Designing a minibinder against ribosome-binding factor A

The surface covered by the binder had three parts: a helix near the target's N terminus, the exposed edge of a β-strand, and a helix near its C terminus. The target was ribosome-binding factor A from a Chloroflexota bacterium, and the binder was a 63-residue miniprotein. All structures and binding outcomes described here were predicted, with no experimental measurements behind them.

Target sequence: MSYRPQKIAAQLARELGQILAHEVSDPRLQQLIITRVTVSGDLKHARVLYGAPGSMADGQRLQATVSNAAGFLRHRVGQVMRIKLVPILDFRPDRGYWEGMDTVELLAQLESDAEPGDG

Starting binder sequence: HMIEVMPMSREDFEELIRRTIEEFGKRAKLEIISENQMIIYFKNGRIVDLLYDDGFNILTVLN

Folding the sequences together gives this model.
Amino acid sequence: MSYRPQKIAAQLARELGQILAHEVSDPRLQQLIITRVTVSGDLKHARVLYGAPGSMADGQRLQATVSNAAGFLRHRVGQVMRIKLVPILDFRPDRGYWEGMDTVELLAQLESDAEPGDG
Amino acid sequence: HMIEVMPMSREDFEELIRRTIEEFGKRAKLEIISENQMIIYFKNGRIVDLLYDDGFNILTVLN
Repeated sequence: MSYRPQKIAAQLARELGQILAHEVSDPRLQQLIITRVTVSGDLKHARVLYGAPGSMADGQRLQATVSNAAGFLRHRVGQVMRIKLVPILDFRPDRGYWEGMDTVELLAQLESDAEPGDG
Repeated sequence: HMIEVMPMSREDFEELIRRTIEEFGKRAKLEIISENQMIIYFKNGRIVDLLYDDGFNILTVLN
């Protein structure tokens, strides 16, 4: 079976959500909501954006905690997905979660921007 | 290219498609592939694939 990058990205997002919700005992990590997963075209890196209850500052304070767990999360994802190359996970708070940016706004940015990304 | 995956209900994905047609339909080429997929061809050459799969919107920048 061949894997398309889109299928791998979606499965990564799904498995991360499941692992955080059901396999992690730390309540700080259990409260995370995965809001966006951005995977590089070569599938070597994934930026994982998260939200959390409370303020943006509360979410920013969780970054060290979830980053310390990134190796464990990557390992568990690799076991469940049974893929040869598991992306390196880079967890960051999703400012859009607290600020309310939606997908139509993202599309408008892609329409006006010469390069894909955060512009 | 870039792939962004966002949790999204079916209802919110349908709303996204409707808003996308309303916002971009006169200034971009929109190709409806199925109830779960639309491809957007922006005039700047950017091509974006919006795909719904099992509780996720998968946005792929193809170009």

Each trial changed the running best, initially the starting binder, and was compared with it.

Trial 1 made the change L16Y in the binder's helix, where leucine packed against target T103. The change was a predicted loss for binding. Tyrosine hydrogen-bonded to the backbone of T103 and also reached V104 and L107, but elsewhere binder D54 lost its salt bridge to target R14, and binder T60 its hydrogen bond to target Q6. Accommodating the ring may have shifted the binder.

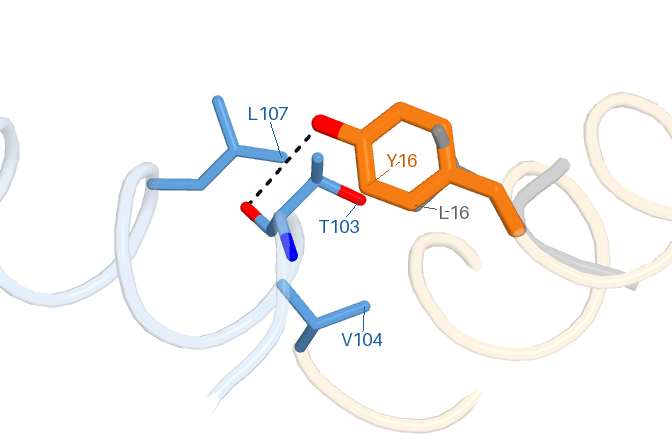
L16Y beside target T103, V104 and L107, with the old side chain gray, the new one orange and target residues blue. Throughout, dashed lines are the polar contacts of just the one model drawn; a bond that most other predictions lack is treated as absent in the text.

Trial 2 tested V5F in the binder's first strand. Valine lay against target A9, A10 and A13, and its backbone paired with target V37. The variant was predicted to associate far less readily than the running best. No reliable bound arrangement emerged, probably because a phenyl ring could not fit against the alanines while the strands stayed paired.

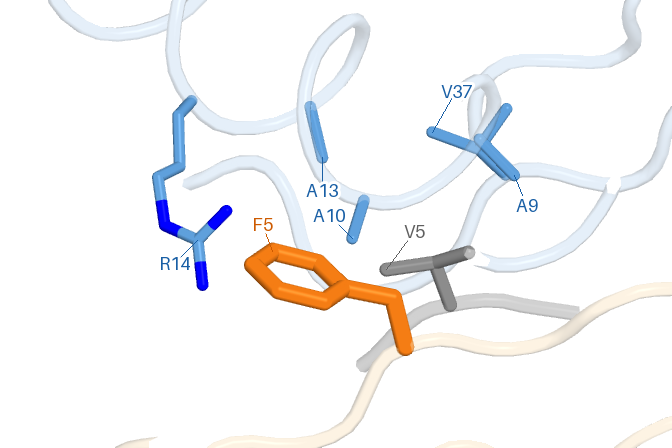
V5F with target A9, A10, A13, R14 and V37.

Trial 3 combined P7M/F24L. Binder P7 rested on target I34 and T35, while F24, in the binder's helix, covered target V104, L107, A108 and E111. The expected effect on affinity was strongly detrimental. Methionine only grazed the proline's partners, leucine retained just L107, and binder R27 stopped packing on target E111. Both sites lost packing, so either change could have been responsible.

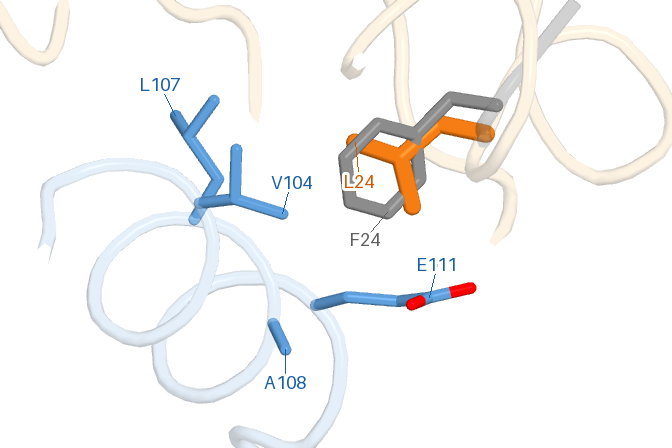
F24L with target V104, L107, A108 and E111.

Trial 4 introduced R46Q in the binder's fourth strand, where arginine hydrogen-bonded to the backbone of target A114. Predicted binding held. Glutamine made only fleeting contact with target L110 and A114, which suggested that the peripheral hydrogen bond had contributed little. The running best kept its arginine.

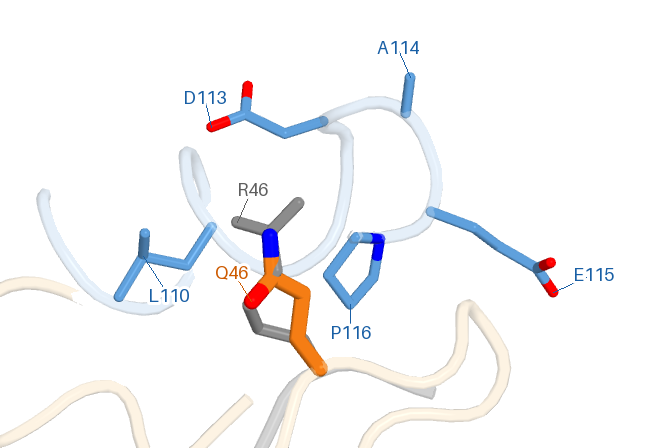
R46Q with target L110, D113, A114, E115 and P116.

Trial 5 paired F24Y/D54G, altering the ring that lay on the target's C-terminal helix and the loop aspartate that formed a salt bridge with target R14. The pair was a computed loss for binding. Tyrosine hydrogen-bonded to the backbone of target V104 and A108 and still packed on L107 and E111, but glycine made no lasting contact, and binder L50 left target L107. The missing salt bridge was a plausible cause, although the hydroxyl could also have been unfavorable.

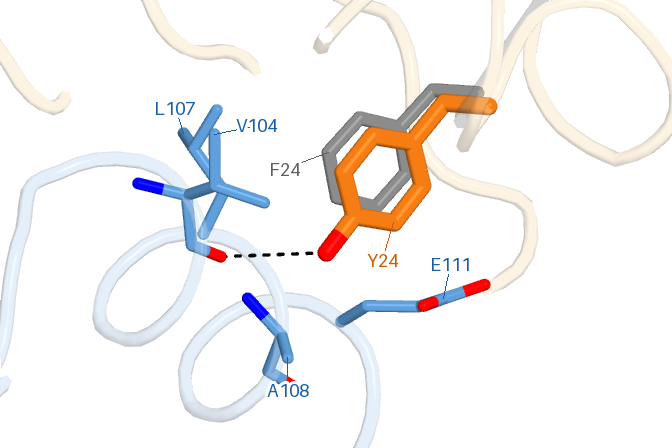
F24Y with target V104, L107, A108 and E111.

Trial 6 made R27Y in a binder loop, where arginine both packed against target E111 and formed a salt bridge with it. In the model, this variant associated less readily than the running best. Tyrosine scarcely reached E111, and a neutral ring evidently could not replace the arginine's combination of charge and fit.

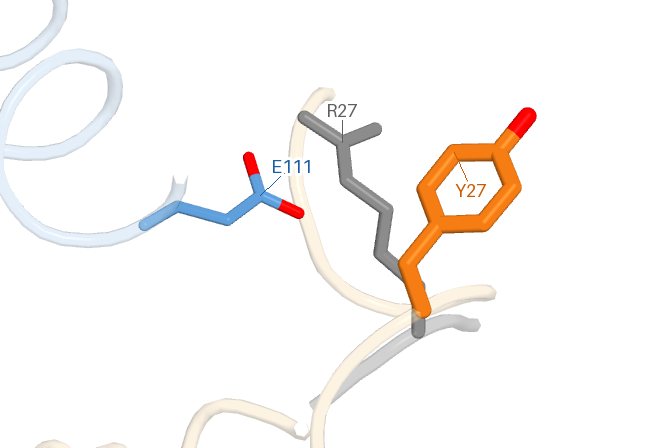
R27Y with target E111.

Trial 7 combined E4D/L16M. Binder E4, in the first strand, packed on target R36 and T38 and formed a salt bridge with R36; binder L16 touched target T103. The predicted effect on affinity was beneficial, and the variant became the running best. Aspartate kept the salt bridge and added a hydrogen bond to T38, while methionine still packed on T103. The shorter acid may have suited the strand better, or the flexible methionine the helix; the trial did not separate them.

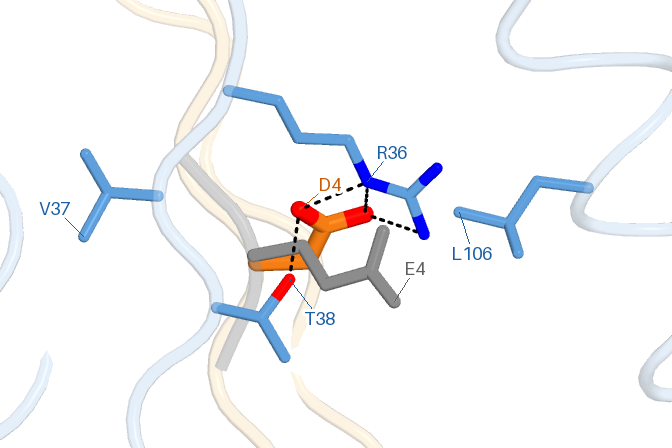
E4D with target R36, V37, T38 and L106.

Trial 8 tested D54P. In the running best, this loop aspartate engaged target R14 through both a salt bridge and a backbone hydrogen bond. Modelled binding worsened. Proline had no stable contact with the target, and several distant contacts lapsed, including that of binder V48 with target L107. Like the earlier glycine, proline lacked a charge to offer R14, and its rigidity may also have disturbed the loop.

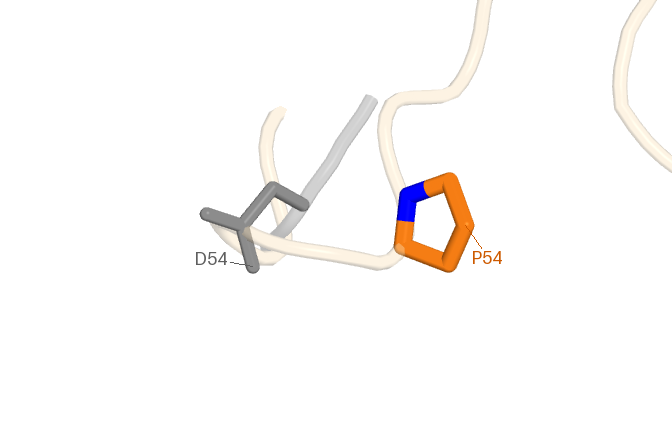
D54P, with the old binder superimposed on the new pose.

Trial 9 made M2E/D4E in the first strand. Binder M2 packed on target T38, and binder D4 engaged target R36 and T38. The combination was predicted to be binding-neutral and was not retained. E2 only brushed target T38 and V39, while E4 preserved the salt bridge to R36 but lacked the hydrogen bond to T38. Either both changes mattered little or their effects cancelled.

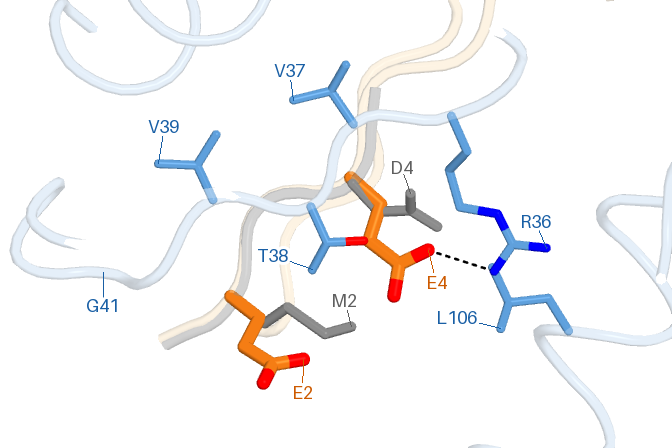
M2E/D4E with target R36, V37, T38, V39, G41 and L106.

Trial 10 introduced I3L. The binder's isoleucine packed on target P5, Q6 and A9 and made a backbone hydrogen bond with target V39. The variant was expected to associate less readily than the running best. Leucine kept the backbone pairing but no longer touched A9, and neighboring binder D4 lost its salt bridge to target R36. Isoleucine's β-branched shape, which favors strands, probably fitted this position better.

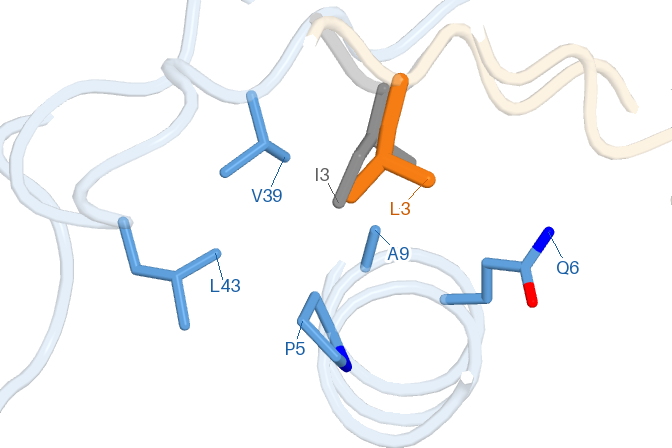
I3L with target P5, Q6, A9, V39 and L43.

Trial 11 combined M6E/L51Y. Binder M6, in the first strand, lay against target R36, and binder L51, in the fourth, against target Y3. The computed effect on affinity was detrimental. Glutamate gained a salt bridge to R36 and a hydrogen bond to target T103, but the new tyrosine found no steady partner, and binder T60 lost its bond to target Q6. The polar gains apparently did not repay the lost packing, though neither change was tested alone.

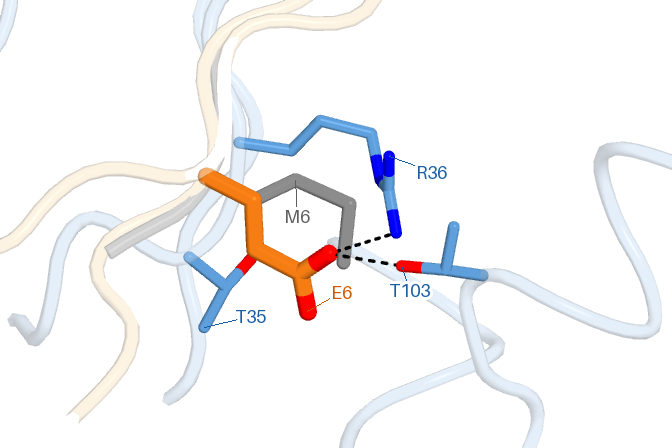
M6E with target T35, R36 and T103.

Trial 12 made H1M at the binder's N terminus, where histidine formed a backbone hydrogen bond with target G41. Predicted binding improved, and the change was carried forward. Methionine preserved that bond and added packing against target P5. This nonpolar contact plausibly explained the gain, even though binder I58 left target A10 and hydrogen bonds to target Y3 and Q6 disappeared.

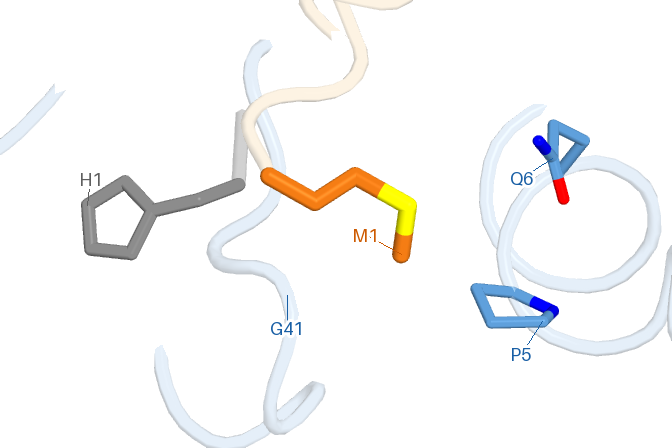
H1M with target P5, Q6 and G41.

Trial 13 paired R19F/R27K. Binder R19, in the helix, formed a salt bridge with target D102 and packed on V104, while binder R27 engaged target E111. Together the changes were a large predicted loss for binding. Phenylalanine hardly touched V104 and lysine hardly touched E111. The likely cost was the loss of both salt bridges to the acidic C-terminal region.

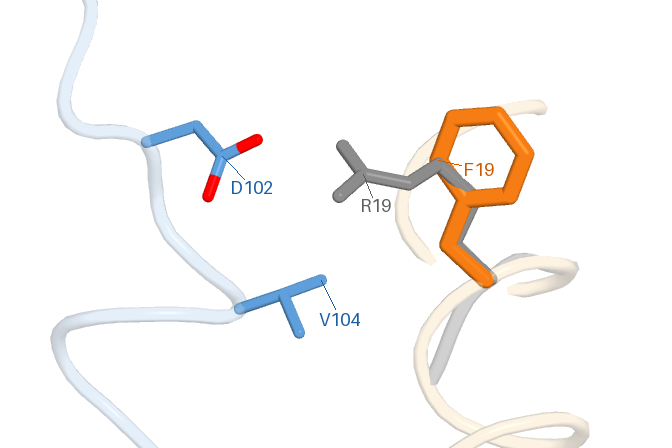
R19F with target D102 and V104.

Trial 14 tested M2E alone, replacing the binder methionine that packed on target T38. This variant was predicted to associate more readily and became the running best. Glutamate still packed on T38, and the gains appeared elsewhere: binder N57 hydrogen-bonded to target T103, and binder I58 and T60 recovered their contacts with target A10 and Q6. The local contacts did not explain the result. Unlike the variant in trial 9, this one carried M1 and D4, so the benefit may have depended on its neighbors.

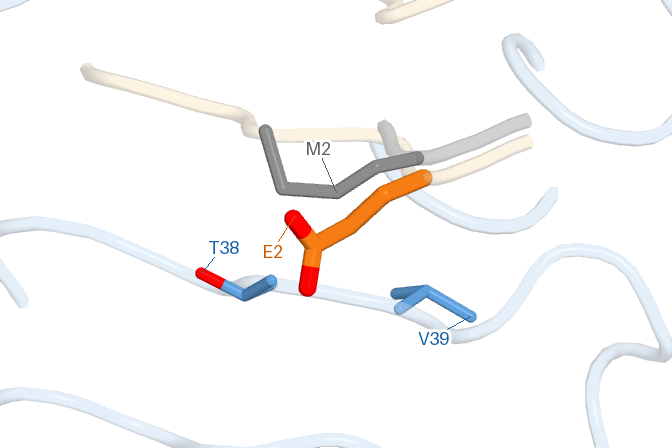
M2E with target T38 and V39.

Trial 15 introduced M6F, where the binder's methionine rested on target R36. The modelled effect on affinity was strongly detrimental. Phenylalanine touched R36, T103 and L106 of the target, but binder M1 left target P5, binder V5 left target A10, and the salt bridge from binder D54 to target R14 broke. As with tyrosine at position 16, a ring seemed to gain local contacts by displacing the rest of the binder.

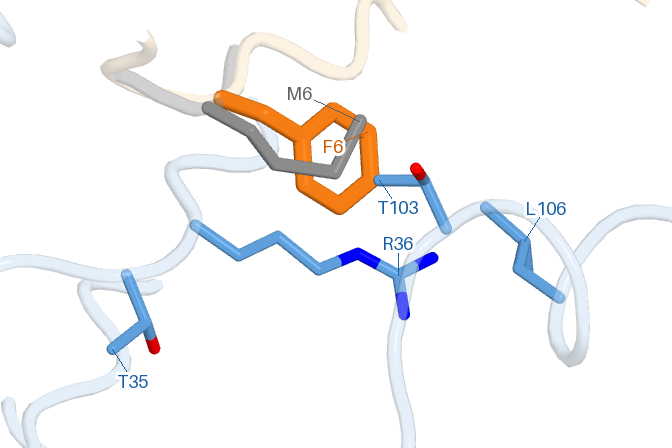
M6F with target T35, R36, T103 and L106.

Trial 16 combined E2L/M16Q, at binder positions that packed on target T38 and T103, respectively. Computed binding worsened sharply. Leucine still touched T38, and glutamine hydrogen-bonded to T103 and packed on target D102. However, binder M1, R19 and D54 lost contacts with target P5, V104 and R14, respectively. Giving up the favorable glutamate and placing a polar amide at a packing site could each have contributed.

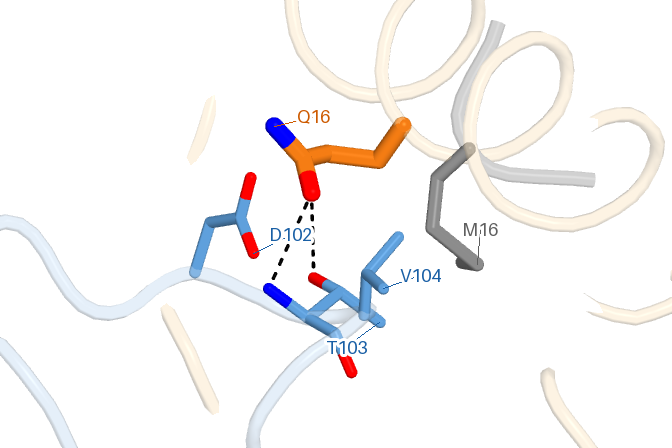
M16Q with target D102, T103 and V104.

Trial 17 made R27K alone, at the binder arginine that engaged target E111. The change was a large predicted loss for binding. Lysine kept the salt bridge but not the packing, and binder N57 and I58 lost their contacts with target T103 and A10. Charge alone thus appeared insufficient, and arginine's broad guanidinium group probably gave a fit that neither lysine nor tyrosine reproduced.

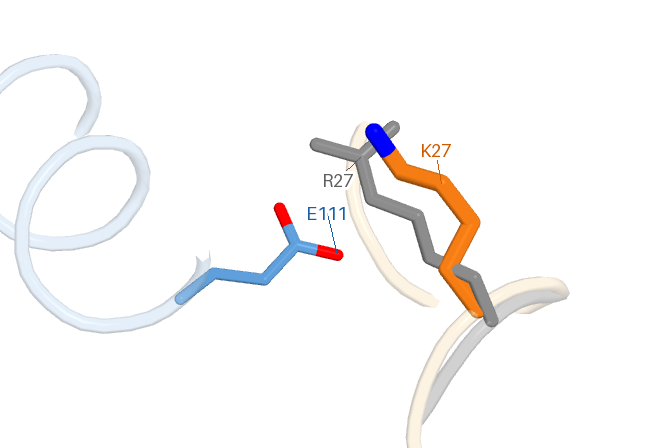
R27K with target E111.

The best design overall came from trial 14 and carried H1M/M2E/E4D/L16M. Its interface was modelled with confidence, and it was predicted to bind far better than the starting binder.

Final binder sequence: MEIDVMPMSREDFEEMIRRTIEEFGKRAKLEIISENQMIIYFKNGRIVDLLYDDGFNILTVLN

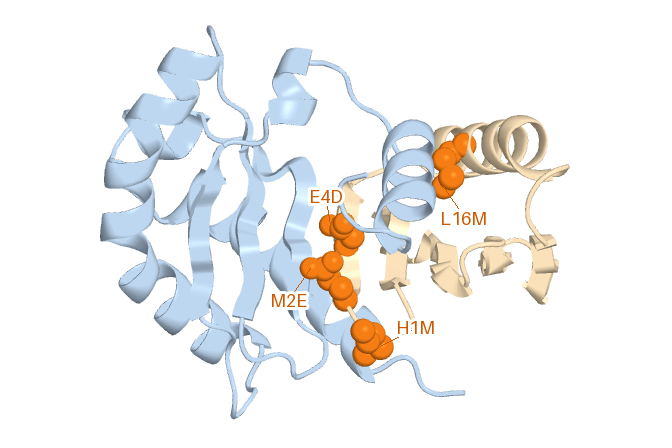
The final complex, with the target pale blue, the binder pale orange and the side chains that differ from the start shown as orange spheres.

Along the target's strand and N-terminal helix, the predictions favored a binder strand paired with target V37 and V39, with β-branched I3 and V5 against the helix. They also favored binder M1 on target P5, glutamate at binder position 2, and an acid at position 4 facing target R36. Aspartate at binder position 54 supplied a partner for target R14.

Along the C-terminal helix, the predictions favored nonpolar cover for target L107, including binder F24, with methionine at position 16 against target T103. Arginines at binder positions 19 and 27 matched target D102 and E111, the evidence being most direct for R27, whereas binder R46 appeared dispensable. The changes to avoid were aromatic rings at binder positions 5, 6 and 16, leucine at 3, lysine or tyrosine at 27, and removal of the charge at 54. Added local contacts often failed to improve predicted binding when established ones were lost elsewhere.